Tuning a nanobody against a CID domain-containing protein

The starting design is a nanobody of 118 residues, modelled against a helical face of a CID domain-containing protein from Caenorhabditis japonica. All structures and binding effects here are computed, not measured, and may be mistaken.

Target sequence: MLLKSAISAGTDEKRVALFYVMNDVVQKAKMKHADMLIPAFQPAVLTAVGIGRKQDKVKLVMKRCIQIFKSRNVFSPASITAMENLLGAF

Starting nanobody: QVQLVESGGGLVRPGGSLRLSCAASGSTSNIFSTGWYRQAPGKQRELVARIYEEDITIYADSVKGRFTISRDNAKNAVYLQMNSLKPEDTAVYYCNAFVLTEDYEEYWGQGTQVTVSS

Computed backbone of the complex, before any changes:
Amino acid sequence: MLLKSAISAGTDEKRVALFYVMNDVVQKAKMKHADMLIPAFQPAVLTAVGIGRKQDKVKLVMKRCIQIFKSRNVFSPASITAMENLLGAF
Amino acid sequence: QVQLVESGGGLVRPGGSLRLSCAASGSTSNIFSTGWYRQAPGKQRELVARIYEEDITIYADSVKGRFTISRDNAKNAVYLQMNSLKPEDTAVYYCNAFVLTEDYEEYWGQGTQVTVSS
Repeated sequence: MLLKSAISAGTDEKRVALFYVMNDVVQKAKMKHADMLIPAFQPAVLTAVGIGRKQDKVKLVMKRCIQIFKSRNVFSPASITAMENLLGAF
Repeated sequence: QVQLVESGGGLVRPGGSLRLSCAASGSTSNIFSTGWYRQAPGKQRELVARIYEEDITIYADSVKGRFTISRDNAKNAVYLQMNSLKPEDTAVYYCNAFVLTEDYEEYWGQGTQVTVSS
């Protein structure tokens, strides 16, 4: 939902801001042990990575966030692999 | 570990301005984002503004055009410039930081009071 709003706005800055907001939501959900909600974010994360990987500054932040997703087991290994592959296409 | 200290609150008339400061100390190099939240008596704490890496910002709709969040990395400080203040802006304002390392951690300041009244 938030990522669709960023795409509609049409600016890279807004797209990045909404990725950060989505990351905040996902990380807080993990902190509060609401793990059943987290898989629903996977399509939104992959969409955001596909858009944001084109901007070097955004790519670096996304790489950091995905590494934290991996180390904290926020998403499944398969989901992490998909995110890493999409981001690393640069 | 990160410590956050707010300053700059006070009493101001409607239409006035205040600038809040949030000074961060400790392991500040891993701060992912810093934000301002506010809580009026009897209400839930709400986001006002947040600043991320590369100075990407977000604002609550109620403050857009009136408030500006900014950062001075040399001073490890984040500011909230509040213009055109309204009685509805009266609240305790809290600084918040998220830190991204191997863990995701959240830190809060103790808050600073802003009162907008005749």

Numbering runs sequentially along each chain, not by an antibody scheme. The nanobody's CDR1 loop sets Phe32 against the target's Tyr20, Val61 and Cys65. CDR2 covers target residues from Glu13 to Asp24 and forms salt bridges with Lys57 and Arg64, while CDR3 reaches from Asp24 and Lys28 across to Ile68 and Arg72. Each trial changes one nanobody residue in the baseline, the best design so far.

The first trial changes Arg50 to Asn in CDR2, where the arginine only grazes the target's Asp24. Does this improve predicted binding? No; it is neither better nor worse, and the baseline stays. Asparagine also just grazes Asp24, which suggests that the positive charge contributes little in this design.

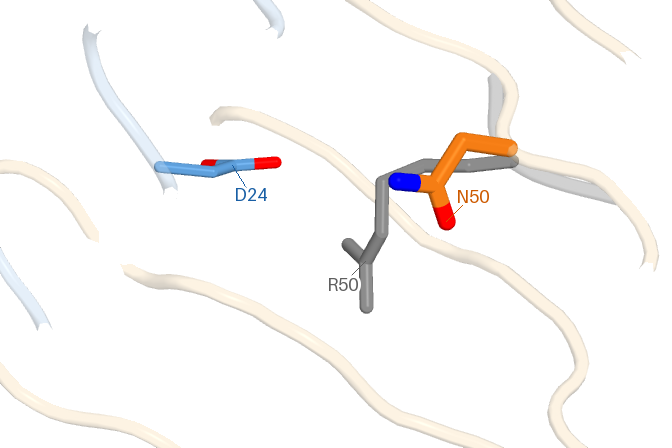
Arg50 to Asn near the target's Asp24, with the old side chain gray, the new one orange and target residues blue. Only one of the repeated predictions is pictured each time, with dashes for its possible hydrogen bonds; the text counts only contacts that most of the models share.

Next comes Ile56 to Thr, in CDR2. The isoleucine lies against the target's Glu13, Val16, Ala17 and Tyr20. Would the variant be a stronger or a weaker candidate? Stronger, the prediction suggests, and it becomes the baseline. Threonine keeps only Ala17 and Tyr20, while the binder's Leu100 gains the target's Gln27 and its Tyr104 gains Lys28. A smaller, more polar side chain may let the nanobody settle better as a whole.

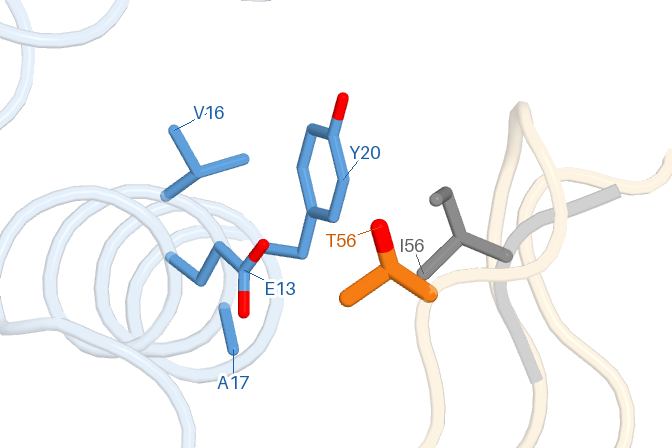
Ile56 to Thr, with the target's Glu13, Val16, Ala17 and Tyr20.

In CDR3, Phe98 rests against the target's Asp24 and Lys28. What happens to binding on changing Phe98 to Asn? It is predicted to go up, and the change is kept. Asparagine hydrogen-bonds to Asp24, although the binder's Tyr52 gives up its own bond to that residue. An amide is probably a better neighbour for a carboxylate than a greasy ring, which covers the charge without satisfying it.

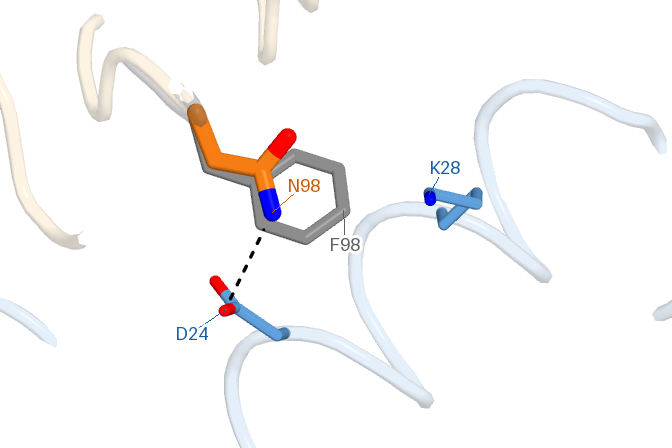
Phe98 to Asn, with the target's Asp24 and Lys28.

Further along CDR3, Tyr104 hydrogen-bonds to the target's Asp24 and leans on Gln27 and Lys28. Is Tyr104 to Trp an improvement? Yes, a predicted improvement, and it joins the baseline. Tryptophan gives up the hydrogen bond but spans Asp24, Gln27, Met31 and Arg72, and the binder's Leu100, Glu102 and Glu106 gain contacts too. The broader ring likely earns its place by covering the methionine and the long arginine side chain together.

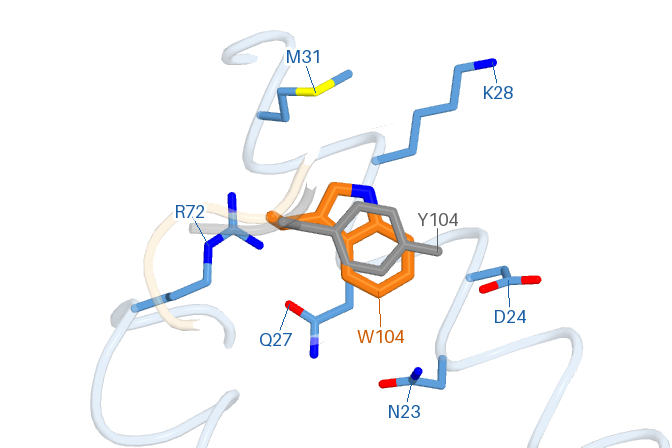
Tyr104 to Trp, with the target's Asp24, Gln27, Lys28, Met31 and Arg72.

The binder's Glu102 touches the target's Ser71 and makes a backbone hydrogen bond with Arg72. Would Glu102 to Ser give a stronger or a weaker candidate? Weaker, by prediction, so Glu102 stays. Serine only brushes those residues, and Trp104 loses Arg72 as well. The long, acidic side chain may help hold the loop where its backbone can make that bond.

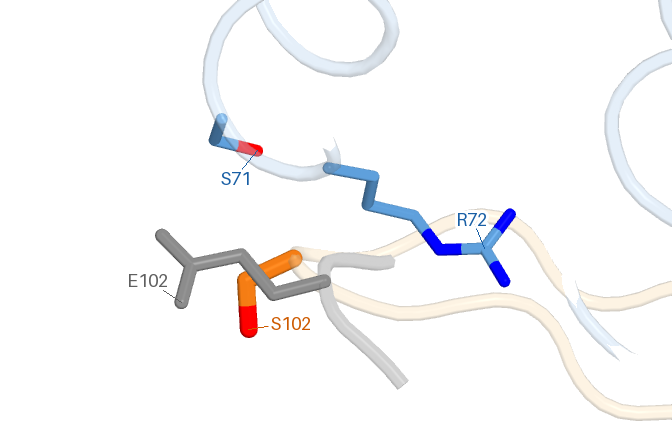
Glu102 to Ser, with the target's Ser71 and Arg72.

Back in CDR2, Asp55 has no consistent contact with the target. What does Asp55 to Gly do to binding? It is expected to go down, and the change is dropped. Glycine makes no contact either, but the neighbouring Glu54 moves from the target's Lys57 toward Tyr20 and Val61. Glycine's flexibility may reshape the loop, so even a residue outside the interface can matter.

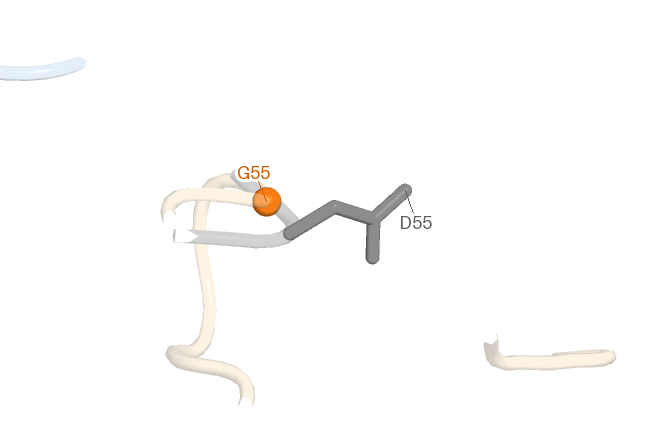
Asp55 to Gly, with no target residue close enough to be drawn.

Glu54 itself lies against the target's Lys57. Does Glu54 to Lys improve binding? No, it is a large predicted regression, and the glutamate stays. The new lysine finds no lasting partner, and over in CDR3, Glu102 loses the target's Ser71 and Arg72. Repulsion from Lys57 is the likely cause, and it may shift the whole pose.

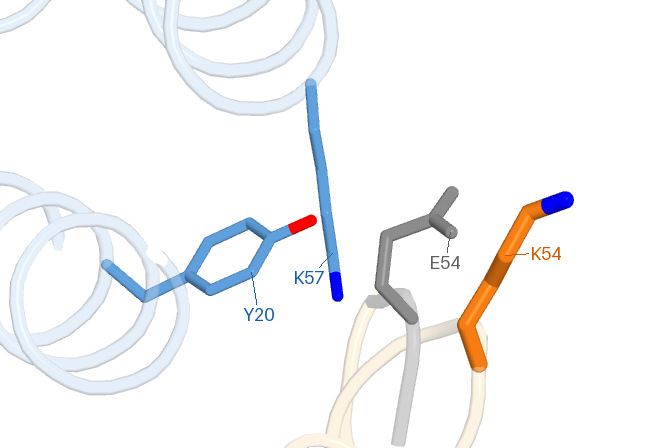
Glu54 to Lys, with the target's Tyr20 and Lys57.

In CDR3, Leu100 nestles among the target's Gln27, Arg64, Cys65 and Ile68. Would Leu100 to Phe be a stronger or a weaker candidate? Weaker, it seems from the modelling, and leucine is kept. Phenylalanine meets only Ile68 and Arg72, and the binder's Phe32 is drawn away from Asn23, Asp24 and Cys65. The rigid ring probably cannot fit where leucine does and disturbs its neighbour.

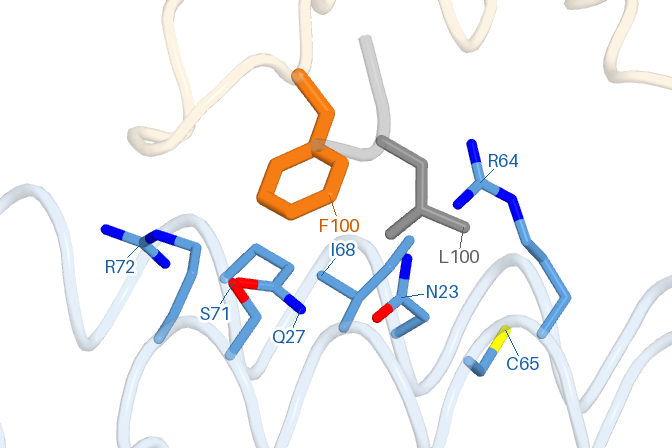
Leu100 to Phe, with the target's Gln27, Arg64, Cys65, Ile68 and Arg72.

The next binder residue, Thr101, only skims the target's Ile68 and Arg72. What happens with Thr101 to Pro? Predicted binding falls sharply, and the baseline stands. Proline has no stable contact, and Phe32 again loses Asn23, Asp24 and Cys65. Proline restricts the backbone and lacks an amide hydrogen, so it probably distorts CDR3.

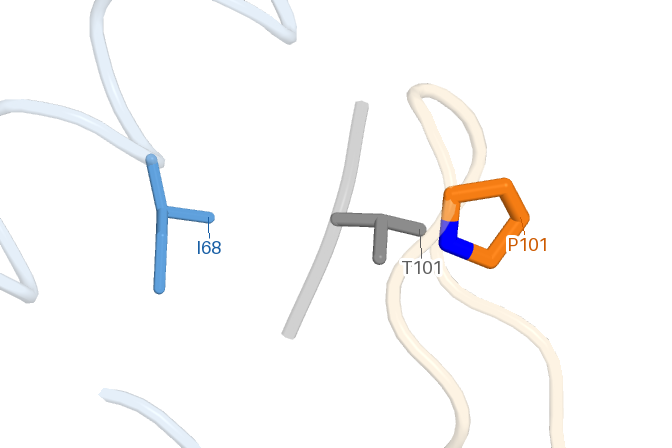
Thr101 to Pro, with the target's Ile68.

Trp104 currently covers the target's Asp24, Gln27, Met31 and Arg72. Is Trp104 to Phe an improvement? No, a predicted regression, so tryptophan remains. Phenylalanine touches Gln27, Lys28 and Met31 but misses Arg72, and Glu102 loses its hold on Ser71 and Arg72. Like the earlier tyrosine, it may be too small to bridge this patch.

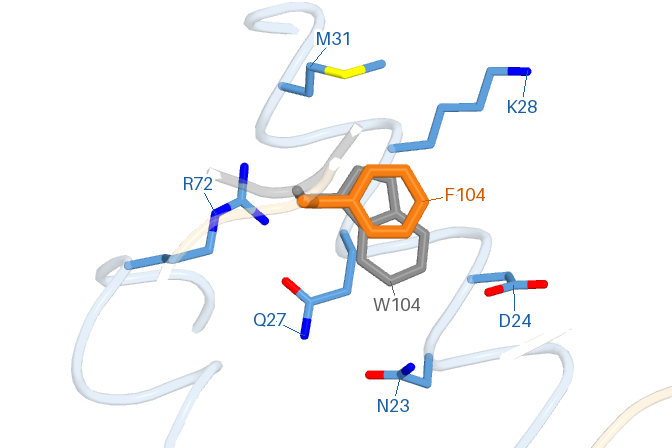
Trp104 to Phe, with the target's Asp24, Gln27, Lys28, Met31 and Arg72.

The binder's Asn98 sits against the target's Asp24 and hydrogen-bonds to it. Would Asn98 to Leu make a stronger or a weaker candidate? Far weaker in the prediction, and it is discarded. The variant cannot be placed reliably on the target. Leucine is close to asparagine in size but cannot bond to the carboxylate, so polarity seems to matter, though that does not explain why the earlier phenylalanine still allowed a pose.

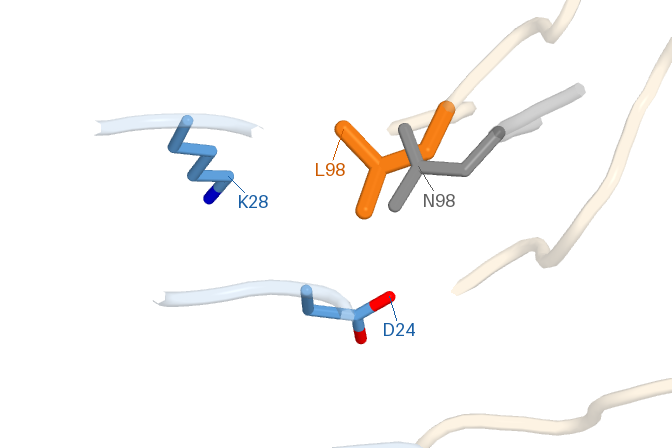
Asn98 to Leu, with the target's Asp24 and Lys28.

In CDR2, Ile58 rests on the target's Val21. What happens to binding with Ile58 to Leu? It is predicted to stay put, and so does the baseline. Leucine touches Val21 only lightly, which suggests that this hydrophobic contact need not fit precisely.

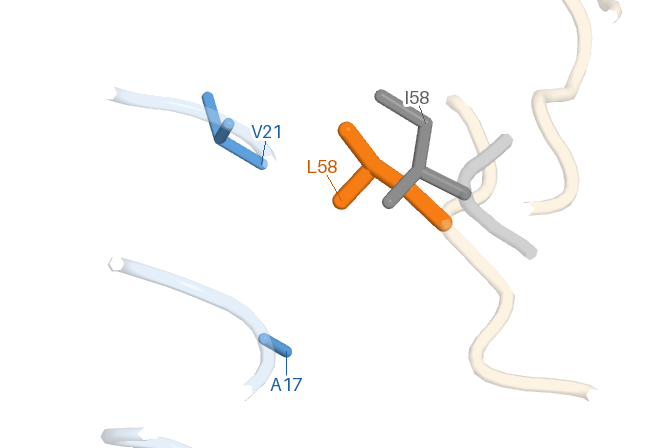
Ile58 to Leu, with the target's Ala17 and Val21.

The next trial returns to Thr101, with its light touch on the target's Ile68 and Arg72. Does Thr101 to Asp improve predicted binding? No; it is neither better nor worse, and threonine stays. Aspartate skims the same residues without forming a salt bridge. Set beside the proline result, this suggests that the backbone matters more here than the side chain.

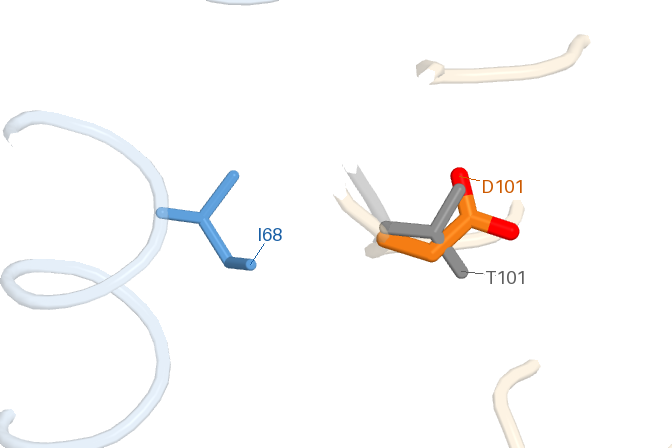
Thr101 to Asp, with the target's Ile68.

In CDR2, Tyr52 lies across the target's Tyr20 and Val21. Would Tyr52 to Asn be a stronger or a weaker candidate? Much weaker, by prediction, and tyrosine is retained. No dependable binding arrangement emerges. A small amide probably cannot replace the ring's cover of this largely hydrophobic surface, even though asparagine served well at position 98.

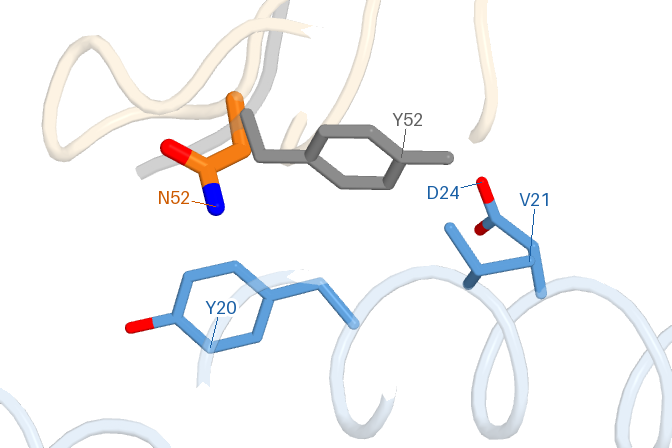
Tyr52 to Asn, laid onto the baseline's pose, with the target's Tyr20, Val21 and Asp24.

In CDR1, Phe32 fits among the target's Tyr20, Asn23, Asp24 and Cys65. What does Phe32 to Tyr do to binding? It is predicted to drop steeply, so Phe32 stays. Tyrosine hydrogen-bonds to Asn23 and the backbone of Tyr20, but loses Cys65, while the binder's Trp104 loses Arg72. The site may be too snug for the added hydroxyl, and new hydrogen bonds need not repay a poorer fit.

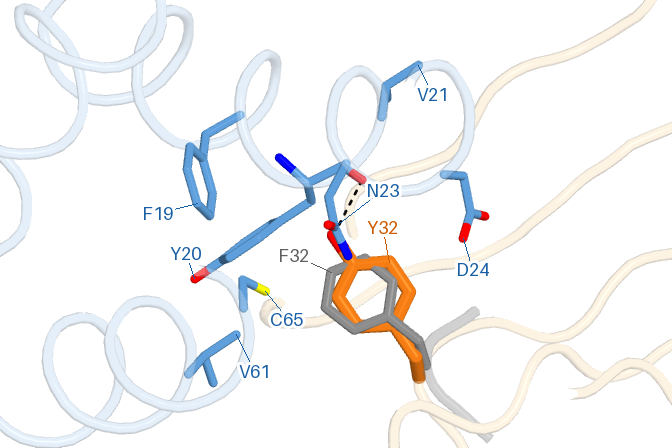
Phe32 to Tyr, with the target's Tyr20, Asn23, Asp24 and Cys65.

In CDR3, Glu105 makes no sustained contact with the target. Is Glu105 to Phe an improvement? No, a predicted regression, and it is left out. The ring finds no partner either. The binder's Asp103 gains a salt bridge with Arg72, but Glu102 loses Ser71 and Arg72, and Glu106 loses its close contact with Lys28. The effect appears indirect, perhaps through the loop's shape or charge.

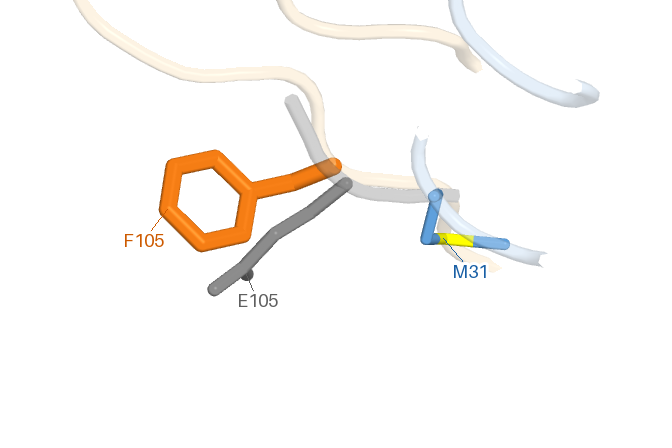
Glu105 to Phe, with the target's Met31.

Glu102 still touches the target's Ser71 and bonds through the backbone with Arg72. Would Glu102 to Thr be a stronger or a weaker candidate? Far weaker, the modelling suggests, and glutamate remains. Threonine keeps no regular contact with the target. Like serine, it lacks glutamate's reach and charge, and its branching near the backbone may strain the loop further.

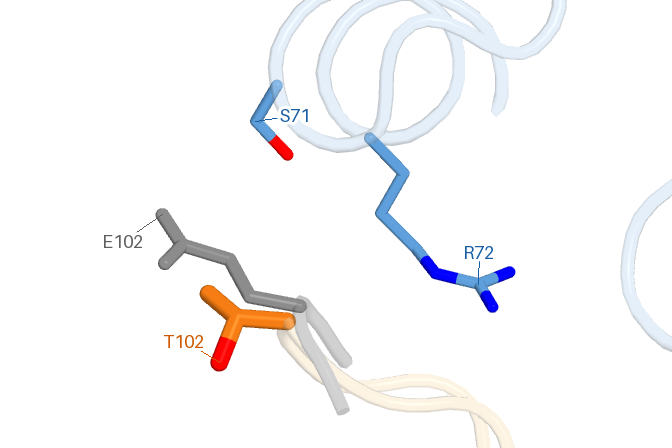
Glu102 to Thr, with the target's Ser71 and Arg72.

In CDR2, Glu53 lies against the target's Tyr20 and Val61 and forms a salt bridge with Arg64. What happens with Glu53 to Ser? Predicted binding goes down heavily, and the change is rejected. The variant has no trustworthy placement on the target. Serine would remove both the charge pairing and the packing, and this trial cannot separate the two.

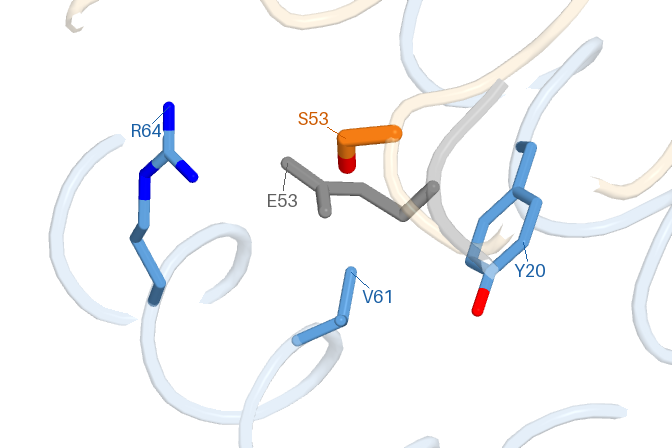
Glu53 to Ser, laid onto the baseline's pose, with the target's Tyr20, Val61 and Arg64.

The best design overall carries Ile56 to Thr, Phe98 to Asn and Tyr104 to Trp. It is predicted to bind far better than the start, with a confidently modelled interface in which the binder's Ser33, Arg50 and Asn98 all make polar contacts with the target's Asp24.

Final nanobody: QVQLVESGGGLVRPGGSLRLSCAASGSTSNIFSTGWYRQAPGKQRELVARIYEEDTTIYADSVKGRFTISRDNAKNAVYLQMNSLKPEDTAVYYCNANVLTEDWEEYWGQGTQVTVSS

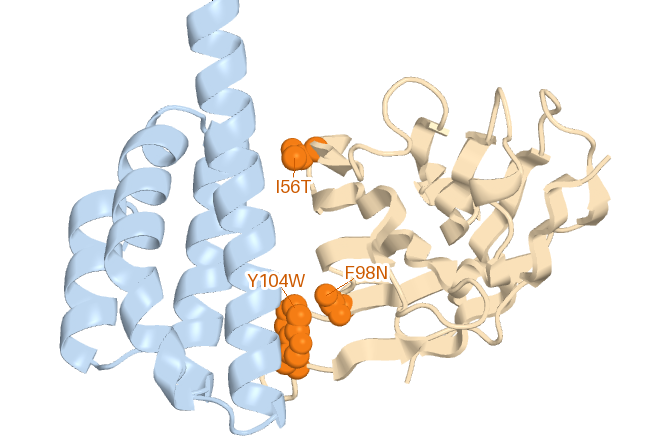
The final complex, with the target pale blue, the nanobody pale orange and the changed side chains as orange spheres.

For this target, the predictions favor nonpolar packing around Tyr20, Val21, Cys65 and Ile68, supplied by the binder's Phe32, Tyr52 and Leu100. Fit matters here: an added hydroxyl at 32, a small amide at 52 and a ring at 100 all fare worse. The target's Asp24 is best met by a hydrogen-bonding asparagine at 98, and the stretch from Gln27 and Met31 to Arg72 by a broad tryptophan at 104. Near Ala17, threonine at 56 is preferred to isoleucine.

The predictions also favor glutamates along the target's basic residues, with the binder's Glu53 at Arg64, Glu54 at Lys57 and Glu102 near Arg72. Glu106 pairs with Lys28 but is untested. They argue against a positive charge at 54, short side chains at 53 or 102, and changes that may unsettle the loops, such as glycine at 55, proline at 101 or phenylalanine at 105. Positions 50, 58 and 101 show some latitude, accepting asparagine, leucine and aspartate respectively with little predicted effect.